# Substitutions in a minibinder against a Motilimonas deacylase

The target is a deacylase from Motilimonas, possibly a single domain of it.

Target sequence: MTLLRLESYLQHAHVAVQVMEHAAAFKAEEIAANAHVSSIDFAKTLLLSLDGDDVMLILPACYEVDIAALSKAQGVKKVRFWLEQKMAEKFPDCEVGAAPPFGVLYGLPVMIARELTLREHIYFNAGNHHQVMKMDYLDYHDLVMPTTISQGYVRRNPARHIHVHHAHFSH

Starting binder sequence: MTERERRRRRYIRAYYRVERALEVVAEQLDALDPGEDPERRKRLIARELALLRLRKAAYEQAEALA

In silico complex, binder last:
């Protein structure tokens, strides 16, 4: 159902998407590995309440929320993760933990980590734990119009290298 | 060199010029302490997005002329 709802939305918007199947996994970094996607390119969807206001937060698979920093950056006192029952009620067409980063389809504002906005493509769960969608990032940004944030999260294992985009022009 | 080739080279140079501008914006964002100057941070993020769109456009124009 979520795949159909999302696919219909994308088709209506004339946005290209690639669907990839992979061995089932629940942790975002495992999903990225199974799909042969860099963990910085794979977007995990987090569902939070900020002083009671519900939001969808999109982070790279290799990142995690820094609750204190997010609270400070957003000017809120309480940051709470949703319970699984609330997720199931809000996204009845998705497996728990597999909602795509399209909060606008469910009436949720979307915040995204700056590091994802720098990527050429964005990869994410397609409503289940065995299918990933790939989309051009700027196409995603134009569809969702997320609020970009640069504070409130950290990389789980700090990178030793700065990942630099390199274009290859046709000869 | 043909006019087509000359135009293509201009877009490739524009691509790399935008890449340098993106590096500068990244450095400016990295120089801000947590919570420092939120309005400047917003402006830098907005500029970064605009540069990313320009880079994509330059790439696509160069490839259309390949």
């Amino acid at each position: 159902m979520t795949l159909l709802r999302l696919e219909s939305y994308l088709q209506h918007a004339h946005v290209a998407v690639q669907v990839m199947e992979h061995a089932a996994a629940f942790k975002a970094e495992e999903i990225a590995a199974n799909a042969h996607v860099s963990s910085i390119d794979f977007a995990k969807t987090l569902l939070l309440s900020l002083d009671g206001d519900d939001v969808m937060l999109i982070l790279p698979a290799c990142y995690e929320v820094d609750i204190a920093a997010l609270s400070k950056a957003q000017g809120v006192k309480k940051v709470r993760f949703w319970l699984e029952q609330k997720m199931a009620e809000k996204f009845p067409d998705c497996e728990v933990g597999a909602a795509p980063p399209f909060g606008v389809l469910y009436g949720l504002p979307v915040m995204i980590a700056r590091e994802l906005t720098l990527r050429e493509h964005i990869y994410f769960n397609a409503g289940n734990h065995h299918q990933v969608m790939k989309m051009d990032y700027l196409d995603y940004h134009d569809l969702v119009m997320p609020t970009t944030i640069s504070q409130g999260y950290v990389r789980r294992n700090p990178a030793r290298h700065i990942h630099v985009h390199h274009a290859h022009f046709s000869h | 060199m043909t006019e087509r080739e000359r135009r293509r080279r201009r877009y490739i140079r524009a691509y790399y010029r935008v890449e340098r501008a993106l590096e500068v914006v990244a450095e400016q964002l990295d120089a801000l302490d947590p919570g420092e100057d939120p309005e400047r941070r917003k402006r830098l993020i907005a500029r970064e997005l605009a540069l990313l769109r320009l880079r994509k456009a330059a790439y696509e124009q160069a490839e259309a002329l390949a």

All structures and outcomes here come from computation, and none reflects a measured affinity.

## The target's tail and Asp142

Round 1 changes binder arginine 8 to methionine and proline 34 to valine. Arg8, in the first helix, hydrogen bonds to the backbone of target Ser170, while Pro34, in the loop, only grazes target Lys72 and Gln151. The variant ranks far lower than the start, and no reliable complex emerges. Methionine cannot supply arginine's hydrogen bond, but the loop substitution may be just as responsible.

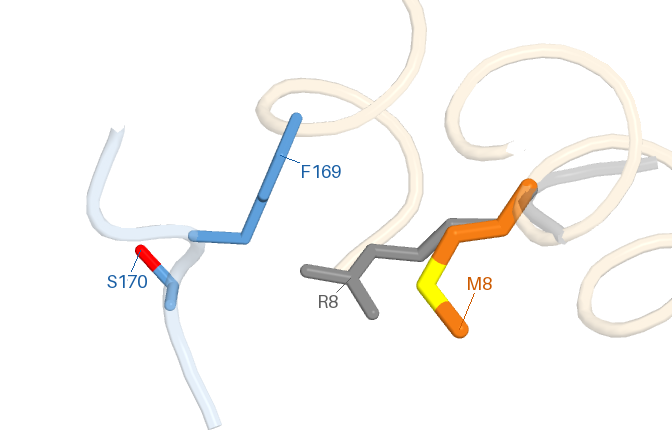
Arginine 8 to methionine on the earlier pose, near target Phe169 and Ser170, with the old side chain gray, the new one orange and target residues blue. Here and below, any dashes link polar atoms that lie close in one sampled model; the text goes by what most predictions agree on, which may be fewer bonds.

Round 2 takes arginine 53 to isoleucine, in the second helix, where the arginine forms a salt bridge with target Asp142. Predicted affinity is much lower, and the binder's placement becomes uncertain. Isoleucine has no charge to offer the aspartate, so losing that pairing is the likely cause. The starting design remains the running best.

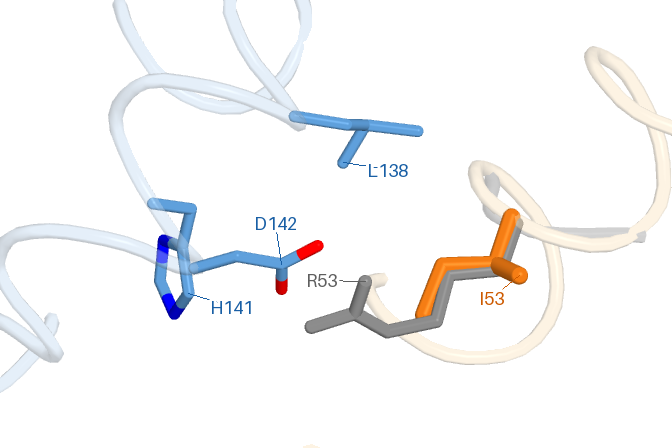
Arginine 53 to isoleucine on the earlier pose, with target Leu138, His141 and Asp142.

## The binder's loop and the face around Leu138

Round 3 combines proline 34 to glutamate with lysine 56 to arginine. Pro34 makes only its glancing contacts, whereas Lys56, in the second helix, pairs with target Asp136 and Asp139 and rests against Leu138. The combination is predicted to boost binding and becomes the running best.

In a shifted pose, Arg56 keeps Asp136 and Leu138 and adds a hydrogen bond to the backbone of target Glu120. Glu34 lies against target Gln74, bonding backbone to backbone, though it also approaches the like-charged target Asp53. Elsewhere, binder Asp30 takes up a bond to target Ser150 as binder Arg41 lets go. Arginine's broader hydrogen-bonding group may suit this acidic patch, but neither substitution is tested alone.

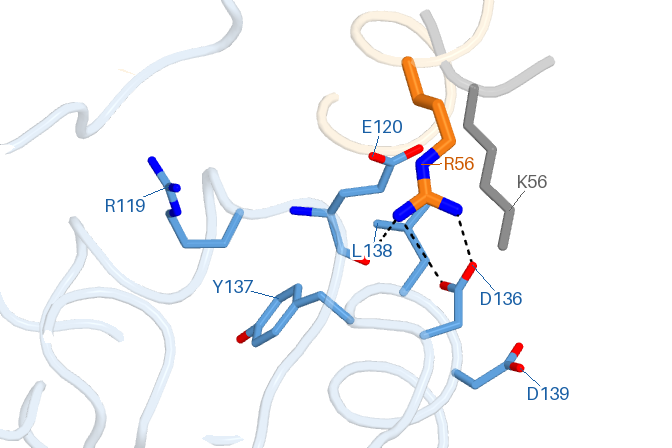
Lysine 56 to arginine, with target Glu120, Asp136, Leu138 and Asp139.

Round 4 changes arginine 9 to glutamine, a first-helix position with no consistent target contact. This is predicted to be strongly deleterious, leaving no dependable pose. The contacts do not explain the result.

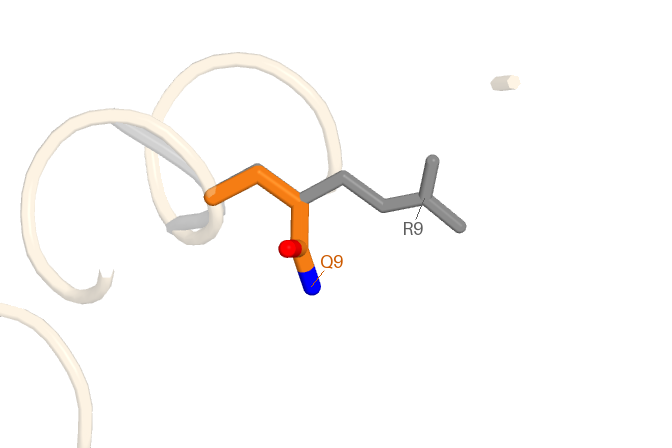
Arginine 9 to glutamine on the earlier pose, with no target residue close enough to draw.

In round 5 the substitution is isoleucine 45 to phenylalanine, where the second helix leans on target Met145 and Thr147. It is predicted to be neutral and is not kept. The ring touches Met145 but not Thr147, and other contacts trade places: binder Glu19 gains a salt bridge to target Arg114, while Glu34 loses its bond to Gln74. There seems to be room for a larger hydrophobic group, with no net reward.

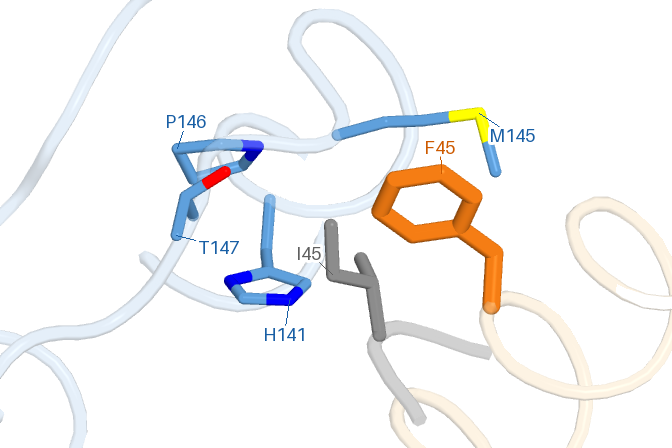
Isoleucine 45 to phenylalanine, with target His141, Met145, Pro146 and Thr147.

## Around Phe169 and Ser150

Round 6 pairs tyrosine 16 to phenylalanine with glutamate 63 to threonine. Both original residues touch target Phe169, and Glu63 also hydrogen bonds to Ser170. The variant ranks lower than the running best. It adopts a different pose, with Phe16 against target Phe26, Val96, Gly97 and His129, and Thr63 without a lasting partner. A weaker hold on the target's tail could explain the move, though the two effects cannot be separated.

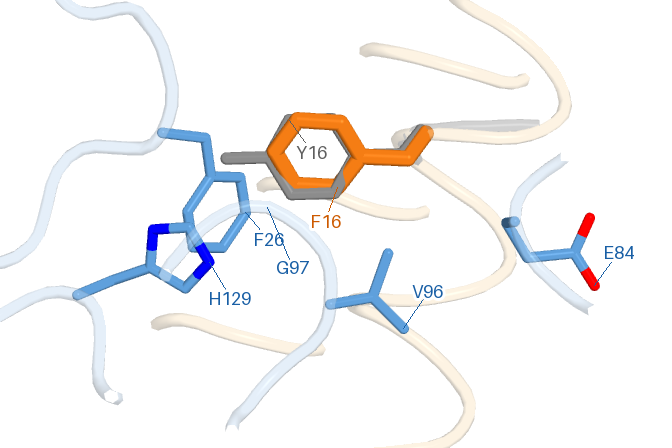
Tyrosine 16 to phenylalanine, with the old binder laid onto the new pose beside target Phe26, Val96, Gly97 and His129.

Round 7 makes two second-helix substitutions, glutamate 48 to alanine and tyrosine 59 to phenylalanine. Glu48 touches and hydrogen bonds to target Thr148, and Tyr59 lies against target His166 and Phe169. Together they are predicted to diminish binding sharply, and the complex has no trustworthy arrangement. Alanine cannot make Glu48's side-chain hydrogen bond, which is a plausible cost, but the missing tyrosine hydroxyl could matter too.

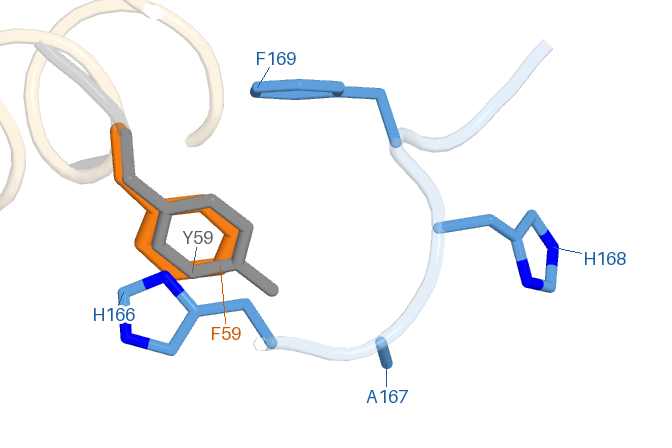
Tyrosine 59 to phenylalanine on the earlier pose, with target His166, Ala167, His168 and Phe169.

Round 8 changes tyrosine 59 to arginine on its own, replacing the ring that meets target His166 and Phe169. Predicted affinity is higher, making this the running best. Arg59 forms a salt bridge with target Glu120 while lying along Ala167 and Phe169. The pose shifts, bringing binder Glu19 to target His166 and binder Leu29 back to target Arg114. Arginine probably fits because its long stem preserves nonpolar contact while its charged tip reaches an acid.

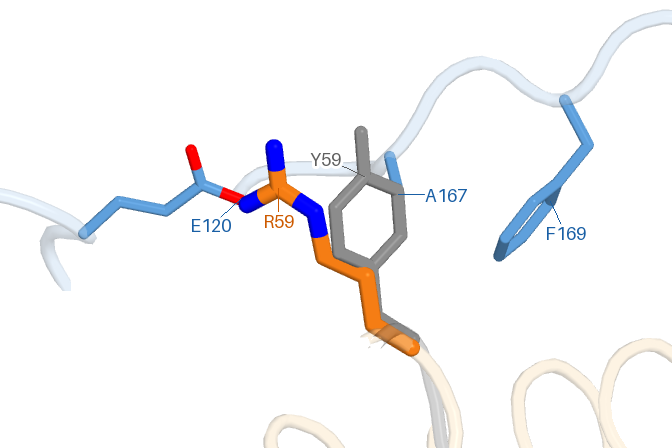
Tyrosine 59 to arginine, with the old binder laid onto the new pose beside target Glu120, Ala167 and Phe169.

Round 9 tries arginine 41 to phenylalanine along with arginine 59 to glutamine. Arg41, early in the second helix, now hydrogen bonds to target Ser150 and touches Gln151, while Arg59 holds Glu120, Ala167 and Phe169. The variant ranks about level, so the running best stands.

Phe41 settles against target Ile149 and Ser150, and binder Asp30 gains a salt bridge to target Arg114. Gln59 retains only Ala167. A gain at one site may offset a loss at the other, or both may matter little. Either way, the Glu120 salt bridge is dispensable in this combination.

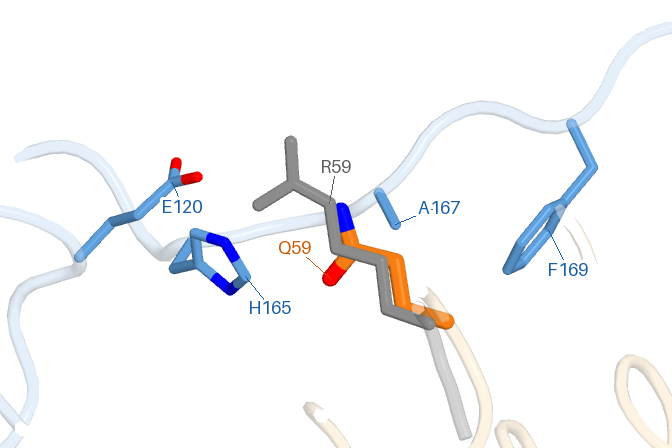
Arginine 59 to glutamine, with target Glu120, His165, Ala167 and Phe169.

## The first helix and the target's helical face

Round 10 brings isoleucine 12 to tyrosine and leucine 29 to glutamate. These first-helix residues rest on target Phe169 and Arg114, respectively. The pair is predicted to be highly deleterious, with no credible docking. A glutamate near Arg114 looks attractive on charge alone, but it gives up leucine's nonpolar surface, and tyrosine may crowd Phe169. Either could be at fault.

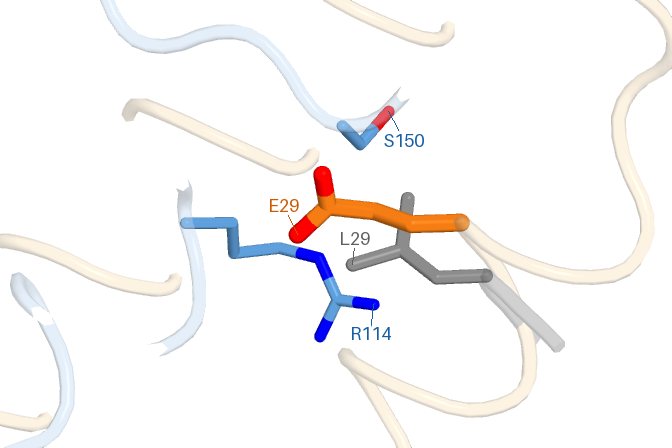
Leucine 29 to glutamate, with target Arg114 and Ser150.

Round 11 changes arginine 53 to tryptophan. In the running best, this arginine touches target Leu138 as well as pairing with Asp142. The variant ranks far lower and finds no convincing pose. As with isoleucine, hydrophobic surface apparently cannot stand in for the positive charge.

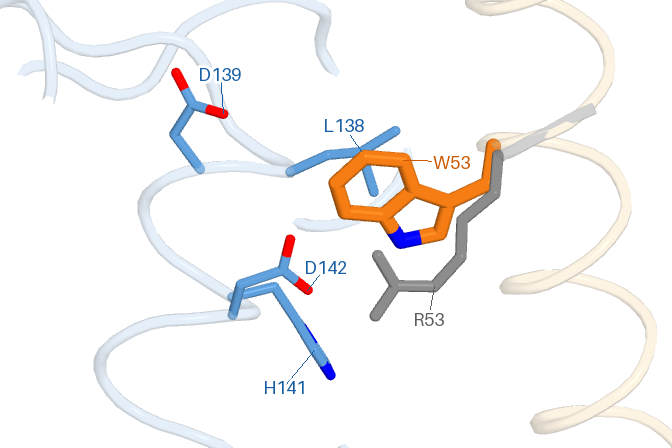
Arginine 53 to tryptophan on the earlier pose, with target Leu138, Asp139, His141 and Asp142.

Round 12 is glutamate 27 to arginine, reversing a first-helix charge that has no regular partner on the target. Predicted affinity is essentially unchanged, and the substitution is not adopted here. Arg27 finds no partner either, which fits a position outside the interface.

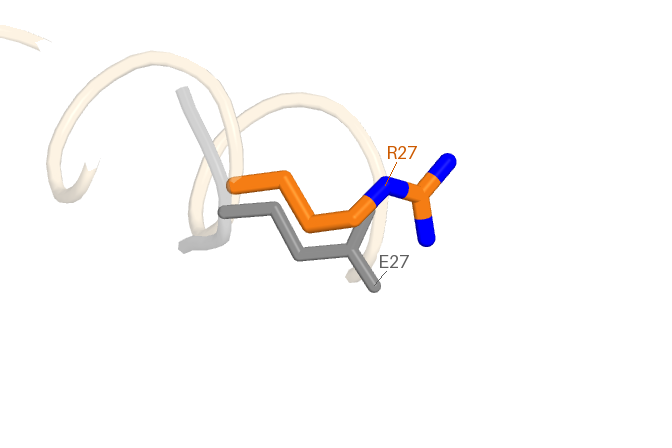
Glutamate 27 to arginine, with no target residue near enough to show.

## From Arg114 to Gln151

Round 13 combines glutamate 27 to arginine with arginine 41 to tyrosine. Glu27 stays clear of the target, while Arg41 bonds to target Ser150 and touches Gln151. The pair is predicted to be beneficial, and both substitutions enter the running best.

Tyr41 lies against target Ile149 and Ser150 and hydrogen bonds to the serine's backbone and side chain. Binder Glu34 now bonds to the backbone of target Ser150 and Gln151, and binder Asp30 pairs with target Arg114. Since Arg27 is neutral alone and still makes no steady contact, the tyrosine probably deserves the credit. It offers the packing seen with phenylalanine plus a hydroxyl suited to the serine.

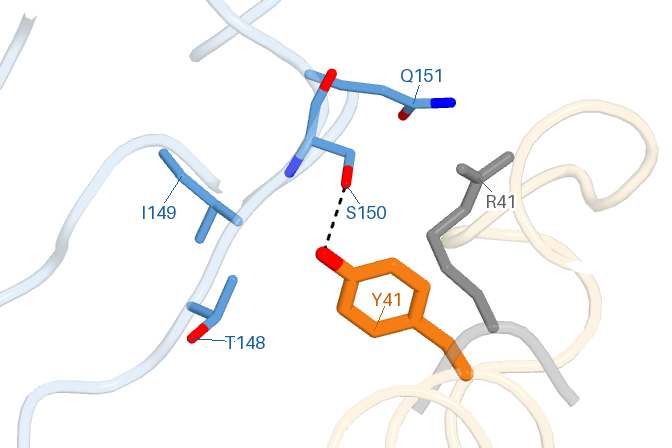
Arginine 41 to tyrosine, with target Thr148, Ile149, Ser150 and Gln151.

Round 14 changes leucine 29 to glutamine and arginine 55 to phenylalanine. Leu29 sits against target Arg114, and Arg55, in the second helix, just brushes target Leu118. Predicted affinity is far lower. Gln29 hydrogen bonds to the backbone of target Thr148 and Phe55 meets Leu118, but the pose shifts, costing the bonds that Asp30 and Glu34 made in round 13. The new contacts seem a poor trade for the old arrangement, though neither substitution can be singled out.

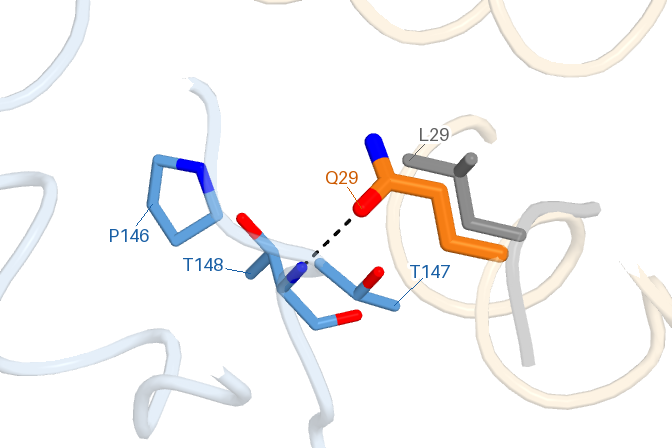
Leucine 29 to glutamine, with the old binder laid onto the new pose beside target Pro146, Thr147 and Thr148.

## His141, Asp142 and His166

Round 15 takes arginine 53 to glutamate, at its contact with target Leu138 and Asp142. This is predicted to diminish binding greatly, and no well-defined complex results. An acid facing Asp142 should be repelled, and all three replacements tried here share the loss of the salt bridge.

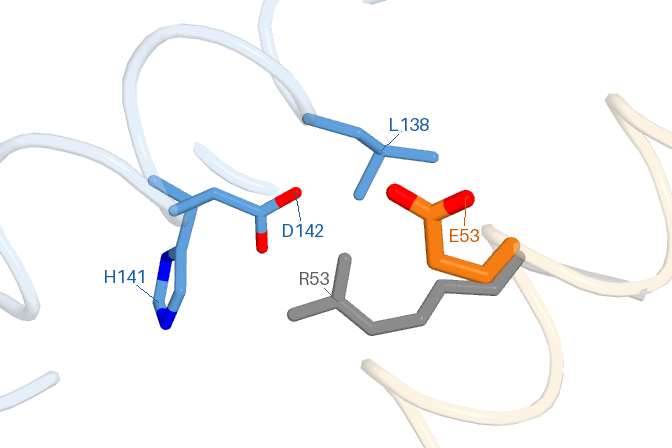
Arginine 53 to glutamate on the earlier pose, with target Leu138, His141 and Asp142.

Round 16 changes leucine 49 to phenylalanine, where the second helix rests on target His141. The design ranks much lower. Phe49 keeps His141 and also reaches target Thr117 and Leu138, while binder Tyr41 loses touch with target Ile149. The larger ring may disturb how the helix sits, although the contacts hardly account for so large a drop.

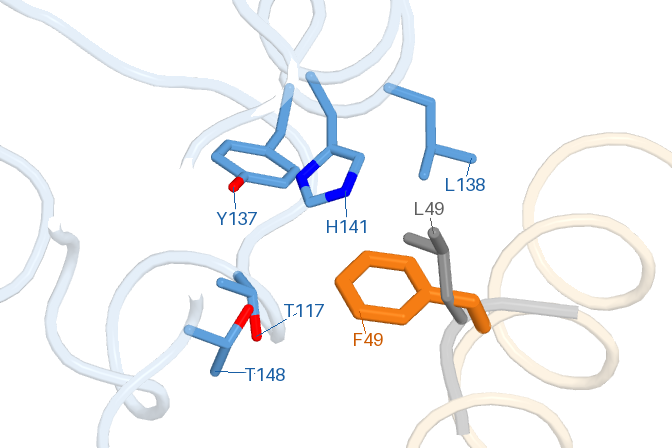
Leucine 49 to phenylalanine, with target Thr117, Leu138 and His141.

Round 17 is glutamate 19 to glutamine, at a first-helix residue that hydrogen bonds to target His166. The change is predicted to be neutral and is not carried forward. Gln19 has no persistent target contact, suggesting that the bond to His166 contributes little.

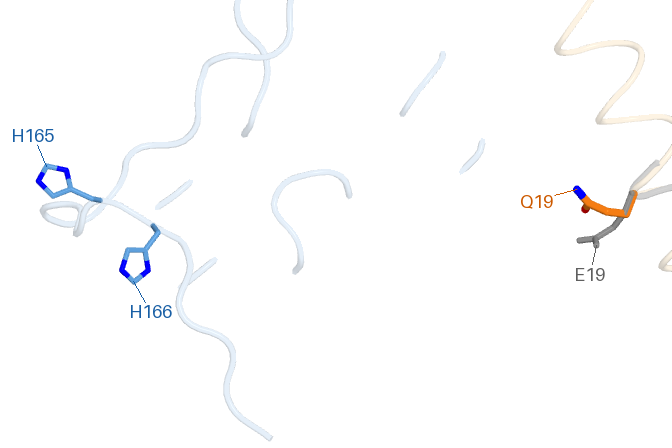
Glutamate 19 to glutamine, with target His165 and His166.

## What the target wants from a binder

The best design overall comes from round 13 and ranks far higher than the start. It carries glutamate 27 to arginine, proline 34 to glutamate, arginine 41 to tyrosine, lysine 56 to arginine and tyrosine 59 to arginine, and its interface is predicted with confidence.

Final binder sequence: MTERERRRRRYIRAYYRVERALEVVARQLDALDEGEDPERYKRLIARELALLRLRRAAREQAEALA

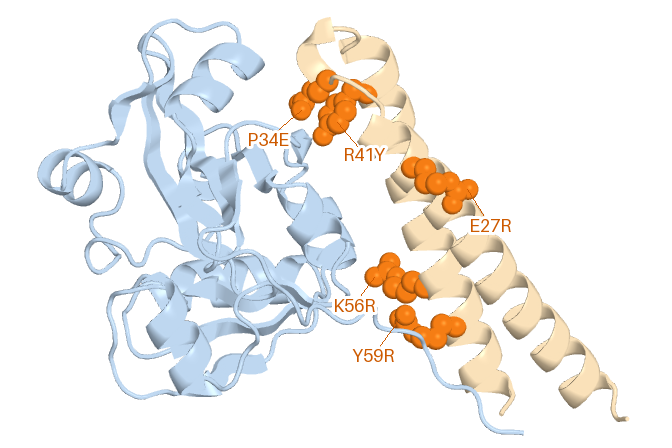
The whole final complex, with the target pale blue, the binder pale orange and the side chains that differ from the start as orange spheres.

The predictions favor a row of positive charges along the binder's second helix, facing the target's acids. Arg53 against Asp142 has the strongest support. Arg56 serves Asp136 and Asp139, though it arrives together with Glu34, and Arg59 serves Glu120, though glutamine is tolerated there alongside Phe41. Next to this row, binder Leu49 and Leu52 provide nonpolar contact with target His141 and Leu138, while position 45 accepts isoleucine or phenylalanine.

At one end of the interface, the models favor tyrosine at position 41 for target Ile149 and Ser150, with binder Glu34 bonding to the backbone nearby. Target Arg114 is met by binder Asp30, Glu48 and Leu29. At the other end, binder Ile12, Tyr15, Tyr16 and Ala62 gather around target Phe169, and binder Arg8 bonds to Ser170.

The predictions argue against hydrophobic or acidic residues at binder position 53, phenylalanine at 49 and, for unexplained reasons, glutamine at 9. Polar residues at 29, alanine at 48 and changes at 8, 12, 16 or 63 call for caution, though each ranks lower only as part of a pair. Positions 19 and 27 appear more forgiving.